# Side-chain substitutions in a minibinder against FlgD

The target is the bacterial basal-body rod modification protein FlgD.

Target sequence: MELPRTGTNTVQNPAGALNAPANDAASLKNEFMTLMIAQIKNQDPTKPLNSAEYISQLAQFSQVESLEGMRKNQSNQMIMMENLGIVQSASLIGKNAMVPVSELQLDNEAVDGKIYLENAVEALDLDIVDAQGQVVHTIQLGAQGVGDIRFTVDPQAFGLTAGKYELKAKATVGENTLVAPTYIKAPIEKIHFSSASGMMMAEMGHGVGVISVLNISEVS

Starting binder sequence: MFDERRDFSYEIDIVKDGDFYIFYAYIEKDGRVRVFKFEYPSDAEIDDLFPLLVRLVYAAIELFER

Predicted starting complex, target first:
């Protein structure tokens, strides 16, 4: 009521810079958060959150909020970096990766892998060892050069029942027999992030368990 | 240096179920844990999720302070 001619508010300030109140982004954030929080607290398993609606609403005001967030919330830059890593790691789920393991859980599906050789060898044998310590199958790979040597463990072709097995790659040069590193291709089934450790972990299939995302390779 | 330490922690699990990524966010403060679940279409641009996830984490923290 300070302006006797407040009717001139019919003409917006010509600069246009005054058409946005100082807490427009904060007001929209509070309304969006209140709605989302009510949805989350109910946690109805038959009506999951519709992320498309929340994405659309958030996109409309996020440009303003992100600029204000950068000015006010420098202490929150770590959360932004963590969430960027989380989003990038989500794209790994459903893909396969080579993991350095000697144990796997077999079922009916074939499992691909590799053996790494630092040197050429005169004979390379991959022993498949059951839970009782018995070699139940050997893949004879013969003489091999330096590098990656691919193999497939096929339970149906090898007559292997479902269960845990250990792979032992035995490389022979002259009188010496050495165990070479083995890798298996396993699906990435789950991503886990902990803010306490700052670690991004992948839960792998084929009984491999949990490994750091930093230790996976050959994503496909 | 103390100013970098937050008074909450969170863990996020991501799985894929059919046509969706399923996010479980577990936010802990003062011995209390709140769980948030949301879905994101697996065929959508995953990079568009980043600002939304940041907002979800902050919204959940503000809930604890109420």
């Amino acid at each position: 009521m300070e302006l006797p001619r407040t009717g001139t508010n019919t003409v917006q300030n010509p600069a246009g810079a005054l058409n946005a109140p100082a807490n427009d982004a904060a007001s929209l954030k509070n309304e969006f958060m209140t709605l989302m929080i009510a949805q989350i607290k109910n946690q109805d398993p038959t009506k999951p959150l519709n992320s498309a609606e929340y994405i659309s609403q958030l996109a409309q005001f996020s440009q303003v909020e992100s600029l204000e967030g950068m000015r006010k919330n420098q202490s929150n830059q770590m959360i932004m970096m963590e969430n960027l890593g989380i989003v990038q790691s989500a794209s790994l789920i459903g893909k396969n990766a080579m993991v350095p393991v000697s144990e796997l859980q077999l079922d009916n599906e074939a499992v691909d892998g590799k053996i790494y050789l630092e040197n050429a060898v005169e004979a390379l044998d991959l022993d498949i060892v059951d839970a009782q310590g018995q070699v139940v199958h050997t893949i004879q790979l013969g003489a091999q050069g330096v590098g990656d040597i691919r193999f497939t463990v096929d339970p149906q072709a090898f007559g292997l029942t479902a269960g845990k097995y250990e792979l032992k790659a035995k490389a022979t040069v002259g009188e010496n027999t050495l165990v070479a590193p083995t890798y298996i291709k396993a699906p990435i089934e789950k991503i886990h992030f902990s803010s306490a450790s700052g670690m991004m972990m992948a839960e792998m299939g084929h009984g491999v368990g949990v490994i750091s995302v930093l230790n996976i390779s050959e994503v496909s | 240096m103390f100013d970098e330490r937050r008074d909450f922690s969170y863990e996020i699990d991501i799985v894929k179920d059919g046509d969706f990524y399923i996010f479980y966010a577990y936010i802990e403060k003062d011995g209390r844990v709140r769980v948030f679940k949301f879905e994101y279409p697996s065929d959508a641009e995953i990079d568009d999720l980043f600002p939304l996830l940041v907002r979800l984490v902050y919204a959940a923290i503000e809930l604890f302070e109420r």

All structures and binding effects described here are computed predictions, not measurements.

## The binder's helix and first strand

Trial 1 makes Glu62Asn in the binder's helix, where the glutamate only grazes target Lys29 and Met33. The variant ranks about the same, and the starting binder remains the working design. Asn62 finds no steady partner and the pose shifts, suggesting that the glutamate contributes little.

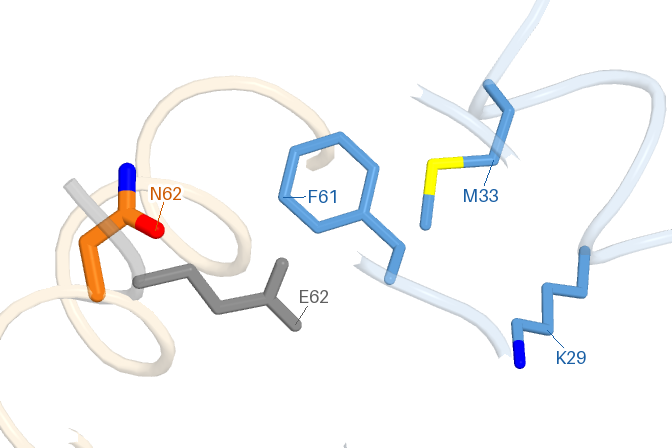
Glu62Asn near target Lys29, Met33 and Phe61, with the old side chain gray, the new one orange and target residues blue. Each close-up shows one of several predicted models, with close polar atoms joined by dashes; the discussion ignores those that don't recur across predictions.

Trial 2, Ile12Val, shortens a first-strand residue that rests on target Ile86 and forms a backbone hydrogen bond with target Phe193. The ranking is essentially unchanged, so isoleucine stays. Valine keeps both interactions in a shifted pose, so either branched side chain appears adequate.

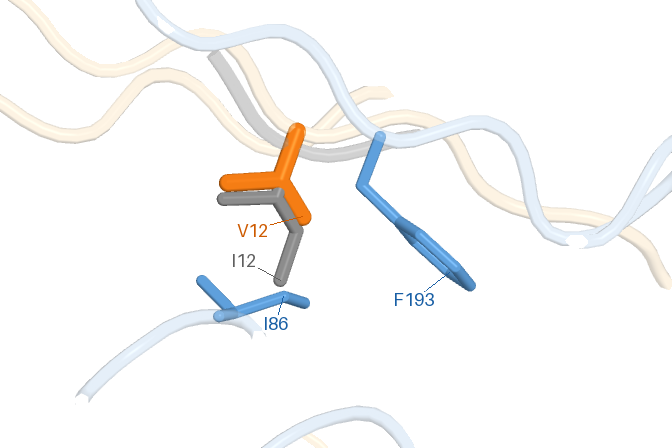
Ile12Val beside target Ile86 and Phe193, with the old binder superposed on the new pose.

Trial 3 combines Phe50Val + Val54Phe in the helix. Phe50 lies against target Met80, Asn83, Leu84 and Val87, and Val54 against Met80 and Asn83. The pair ranks better and becomes the working design. Val50 retains target Leu84 and Val87, while Phe54 reaches Asn76, Ile79 and Met80. Moving the ring one turn along the helix may fit this largely hydrophobic surface better, although neither substitution is tested alone.

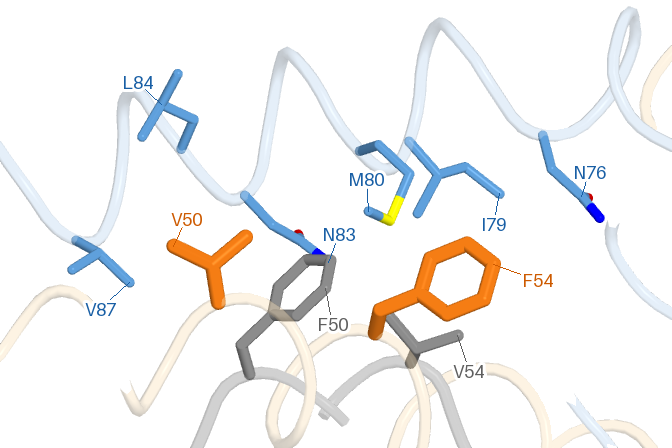
Phe50Val + Val54Phe against target Asn76, Ile79, Met80, Asn83, Leu84 and Val87.

## The N-terminal loop and sheet

In trial 4, Phe2His replaces a loop residue that leans on target Met78. It ranks about level and is not kept. Histidine merely brushes target Ala196 and Ser197, which suggests that the Met78 contact is dispensable.

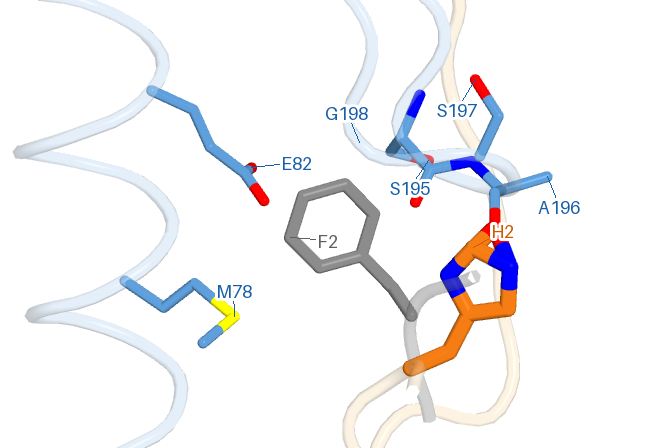
Phe2His near target Met78, Ala196 and Ser197.

Trial 5 introduces Arg32Lys + Lys37Arg in the third strand. Arg32 has no stable target contact, while Lys37 forms backbone hydrogen bonds with target Leu49 and Ser51. Neither the ranking nor the working design changes appreciably. The pose shifts and both new residues lack steady contacts; the contacts do not explain why losing those bonds costs so little.

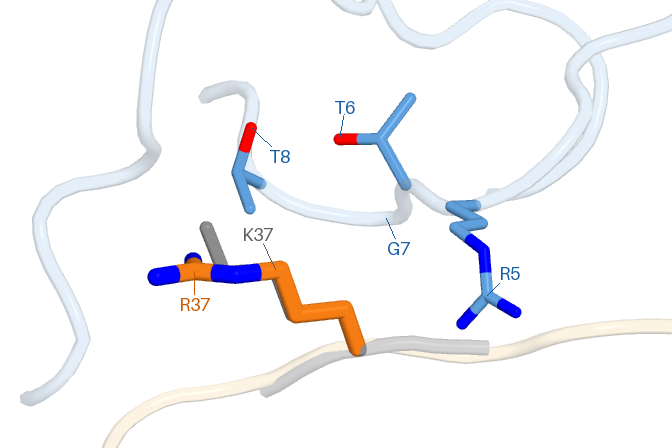
Lys37Arg with target Arg5, Thr6, Gly7 and Thr8, the old binder superposed on the new pose.

Trial 6 tests Arg5Phe + Arg6Tyr + Val15Ala. In the loop, Arg5 has no steady partner and Arg6 forms a salt bridge with target Glu82; first-strand Val15 touches target Lys190. This combination ranks worse and is dropped. The new rings contact the target around Met78, Tyr6 hydrogen-bonds to Glu82, and Ala15 still touches Lys190. However, the pose shifts, and both Arg6's salt bridge and that between binder Asp13 and target Lys190 disappear. The added packing may not repay those losses.

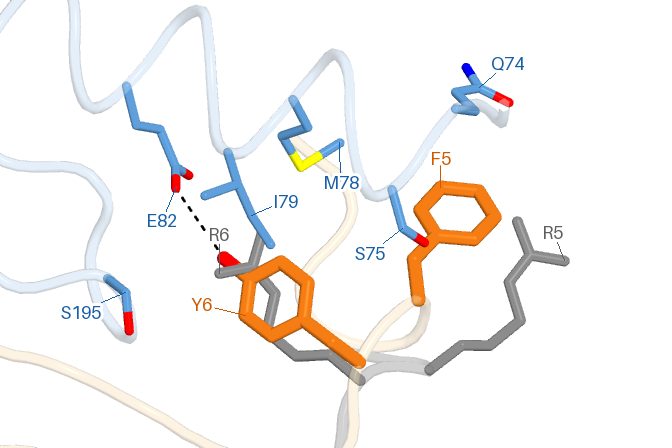
Arg5Phe + Arg6Tyr near target Gln74, Ser75, Met78, Ile79 and Glu82, with the old binder superposed on the new pose.

## The helix and the adjoining strands

Trial 7 brings together Tyr24Ala + Val33Trp + Leu52Phe. Second-strand Tyr24 skims target Pro48, third-strand Val33 has no steady contact, and helical Leu52 meets target Ile55 and Ala59. The result ranks better, and all three are carried forward. Ala24 and Trp33 make no lasting target contacts, but in the shifted pose Phe52 sits among target Phe32, Met36, Ser51, Tyr54, Ile55 and Leu58. A ring plausibly fills this mostly hydrophobic site more completely, though its contribution is not isolated.

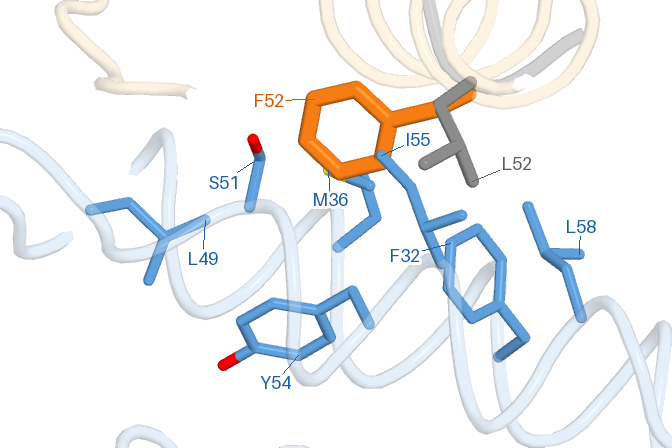
Leu52Phe among target Phe32, Met36, Ser51, Tyr54, Ile55 and Leu58, with the old binder superposed on the new pose.

Trial 8 applies Asp3Tyr + Phe38Leu + Phe54Gln. Loop residue Asp3 grazes target Gln74, third-strand Phe38 rests on target Leu49 and Ser51, and Phe54 now covers target Met70, Asn76, Ile79 and Met80. The variant ranks far worse and is discarded. The pose moves, and Tyr3 and Leu38 have no steady contacts. Gln54 hydrogen-bonds to the backbone of target Asn76 and keeps Ile79 and Met80, but loses Met70. Removing two interface rings probably sacrifices nonpolar packing.

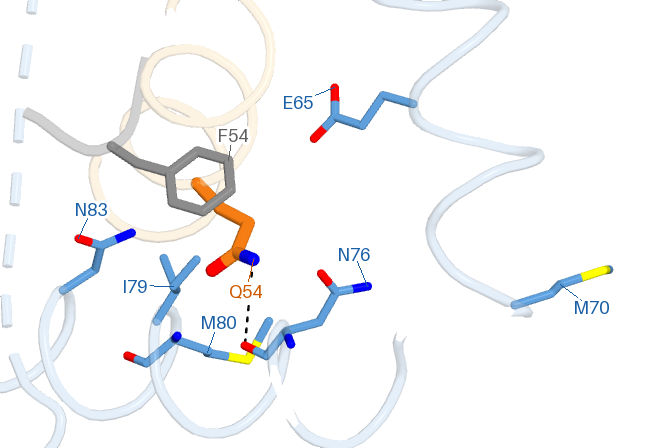
Phe54Gln near target Met70, Asn76, Ile79 and Met80.

Trial 9 consists of Lys16Arg + Phe36His + Ala59Leu. First-strand Lys16 brushes target Ile93, third-strand Phe36 contacts target Gln39, Ile40, Gln43 and Leu49, and helical Ala59 touches target Met36. The ranking is far worse, so none is retained. Arg16 remains peripheral, His36 keeps only target Ile40, and Leu59 adds target Met33. The more polar ring may cover its site poorly, or leucine may crowd the helix.

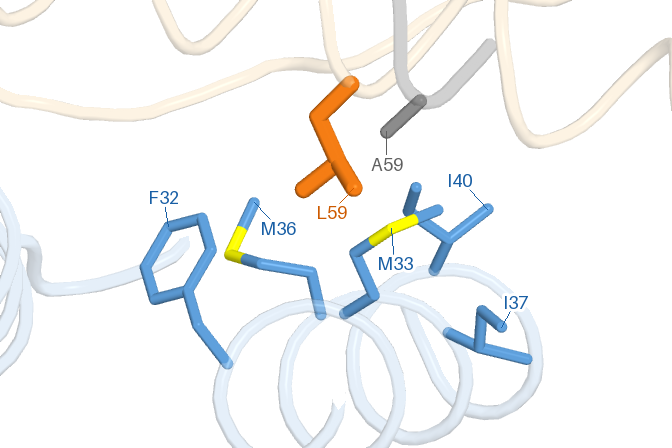
Ala59Leu near target Met33, Met36, Ile37 and Ile40.

## The flanks of the interface and the start of the helix

Trial 10 makes Arg6Tyr alone, replacing the salt-bridge partner of target Glu82. It ranks worse, and arginine stays. Tyrosine lies on target Ile79 and hydrogen-bonds to Glu82, while binder Tyr10 loses its hydrogen bond to target Asn83. Together with trial 6, this suggests that a neutral donor cannot replace the positive charge.

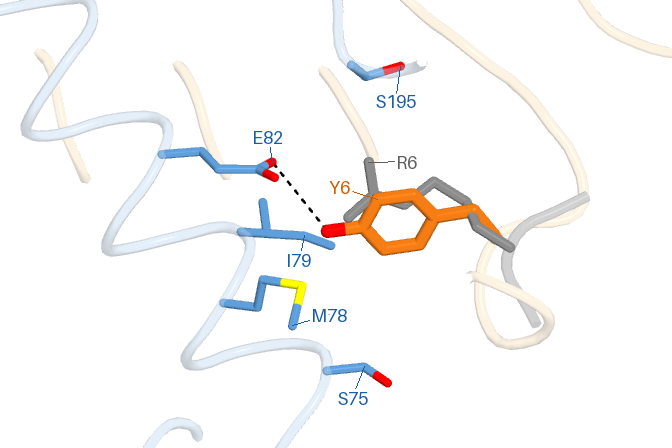
Arg6Tyr beside target Ile79 and Glu82.

In trial 11, Leu49Ala trims a helix residue that spans target Ile55 and Val87. The smaller residue ranks worse and is not adopted. Alanine reaches only Val87, and binder Phe52 loses target Met36 and Ile55. Leucine therefore seems both to bridge two target helices and to support its neighbour's packing.

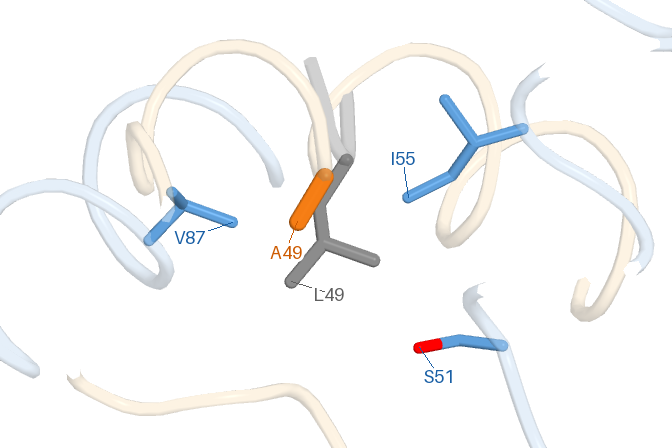
Leu49Ala with target Ser51, Ile55 and Val87.

Trial 12 places Glu11Gly + Ile14Val in the first strand. Glu11 lies against target His192 and Ser194; Ile14 contacts target Ile86, Ala90, Ile93 and Ile191, pairing with the backbone of Ile191. Ranking worse, the pair is set aside. Gly11 barely reaches the target, and Val14 keeps the backbone bond but packs only against Ile93. Reduced hydrophobic contact and glycine's poor strand propensity could both contribute.

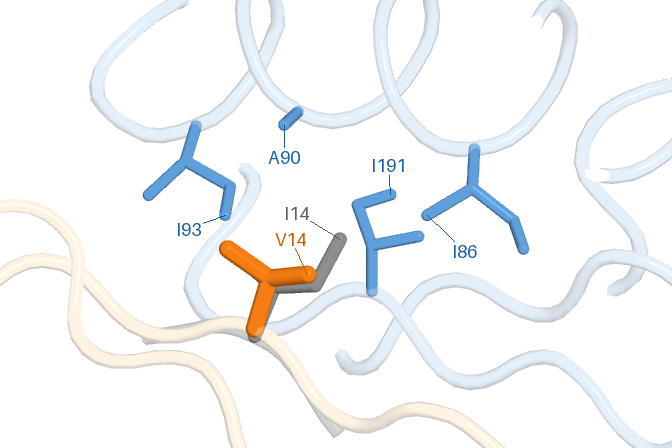
Ile14Val near target Ile86, Ala90, Ile93 and Ile191.

Trial 13 tries Glu11Tyr + Tyr40Lys + Phe54Val. Glu11 contacts target His192 and Ser194, third-strand Tyr40 rests on target Ile55, and Phe54 covers the patch around target Met80. The combination ranks far worse, leaving the working design intact. In a shifted pose, Tyr11 adds target Pro45 and Thr46, but Lys40 has no steady contact and Val54 reaches only Met80 and Asn83. Lost aromatic packing is a plausible cause, consistent with trials 3 and 8.

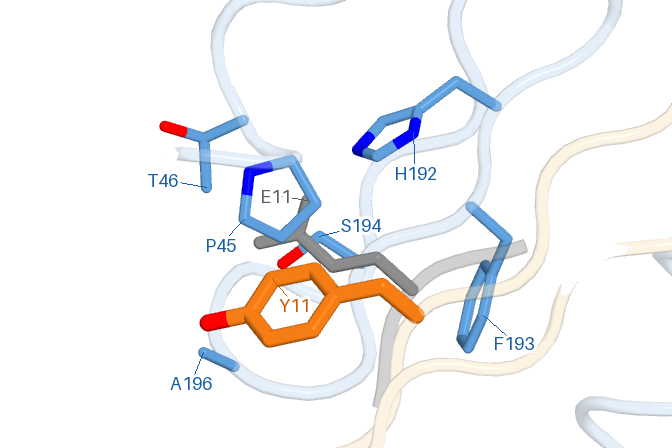
Glu11Tyr near target Pro45, Thr46, His192 and Ser194, with the old binder superposed on the new pose.

## The sheet and helix faces

Trial 14 joins Met1Leu + Ile22Met + Phe38Tyr. Terminal Met1 has no stable contact, second-strand Ile22 grazes target Pro48, and Phe38 meets target Leu49 and Ser51. This variant ranks far worse and is rejected. Leu1 gains target Met78 and Met22 settles on Pro48, while Tyr38 keeps only Leu49. These modest changes do not explain so large a drop, though position 38 may be selective, given trial 8.

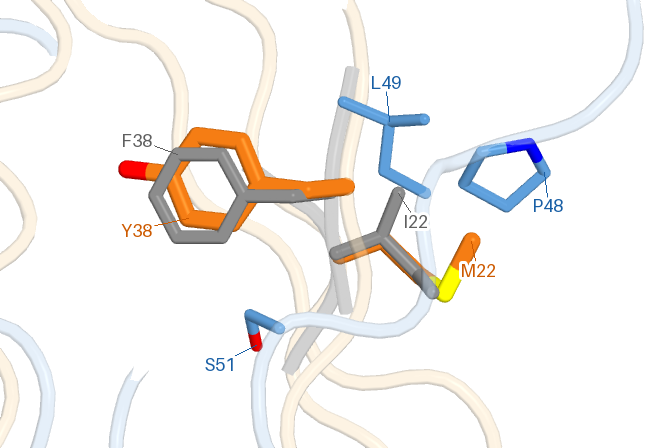
Ile22Met + Phe38Tyr beside target Pro48, Leu49 and Ser51.

Trial 15 makes Val35Leu + Leu56Phe + Ala59Glu. Third-strand Val35 skims target Gln43; in the helix, Leu56 contacts target Met36 and Ile40, and Ala59 contacts Met36. It ranks far worse and is not carried forward. Leu35 still skims Gln43, but Phe56 only brushes Met36 and Glu59 only brushes target Met33. Added bulk, or charge against a hydrophobic face, may prevent close packing.

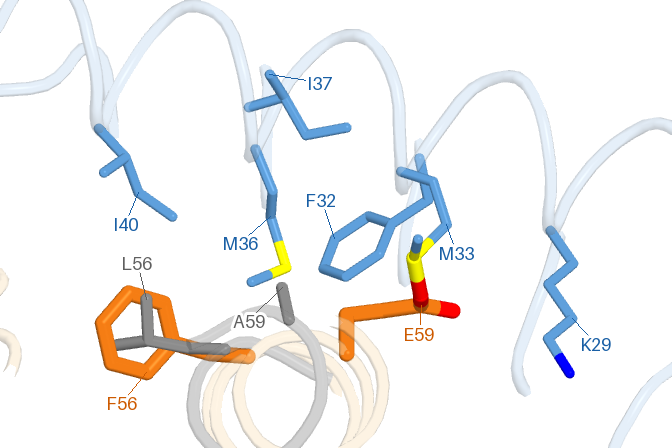
Leu56Phe + Ala59Glu near target Met33, Met36, Ile37 and Ile40.

Trial 16, Leu53Ile, alters a helix residue lying against target Asn83 and Ile86. The substitution ranks better and enters the working design. Ile53 keeps only Asn83, while binder Val50 gains target Asn83, binder Arg66 gains target Ile37, and binder Leu63 loses target Ile40. The local contacts do not account for the improvement; the helix may simply seat more favorably.

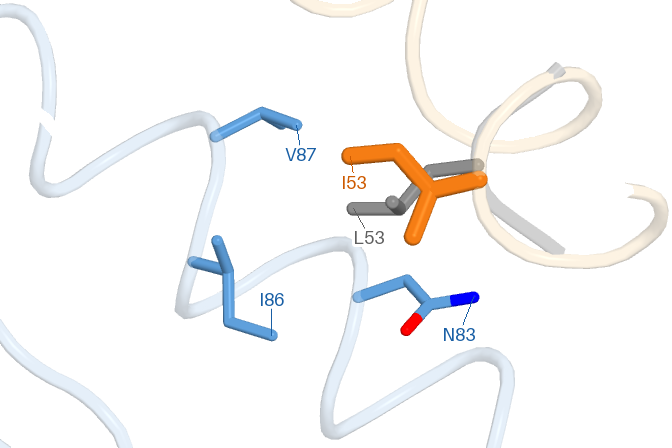
Leu53Ile beside target Asn83, Ile86 and Val87.

## What the predictions favor against FlgD

The best design carries Tyr24Ala + Val33Trp + Phe50Val + Leu52Phe + Leu53Ile + Val54Phe. It ranks far better than the starting binder, and its interface is predicted with confidence.

Final binder sequence: MFDERRDFSYEIDIVKDGDFYIFAAYIEKDGRWRVFKFEYPSDAEIDDLVPFIFRLVYAAIELFER

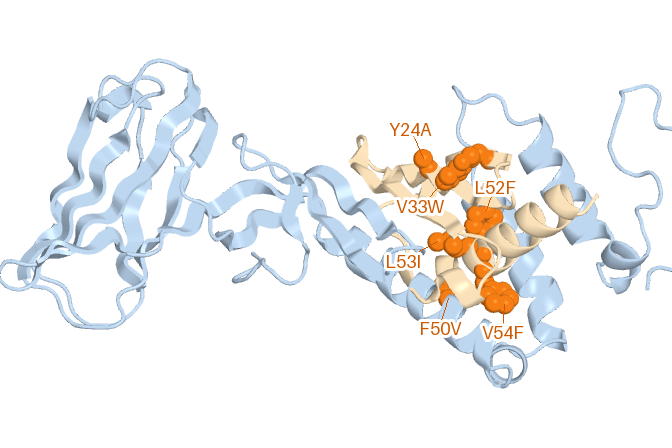
The final complex, with the target pale blue, the binder pale orange and side chains that differ from the start as orange spheres.

The predictions favor a binder helix with closely fitted hydrophobic side chains. Phe52 sits against target Met36, Tyr54 and Ile55, while Phe54, accompanied by the smaller Val50, covers target Met70, Ile79 and Met80. Leu49 bridges target Ile55 and Val87, and isoleucine is preferred to leucine at binder position 53. Leu56 and a small Ala59 appear to suit target Met36.

On either side, binder strands pair with the target backbone, at target residues 191 to 195 and at Leu49 and Ser51. The favored designs keep binder Ile14 and the rings of Phe36, Phe38 and Tyr40, although this evidence comes from combined substitutions. They also keep salt bridges from binder Arg6 to target Glu82 and from binder Asp13 to target Lys190.

Binder positions 2, 12, 32, 37 and 62 tolerate the changes tried. The predictions argue against shrinking Leu49 or replacing Arg6 with tyrosine and, less directly, against removing the central rings, adding bulk at 56, or adding bulk or charge at 59.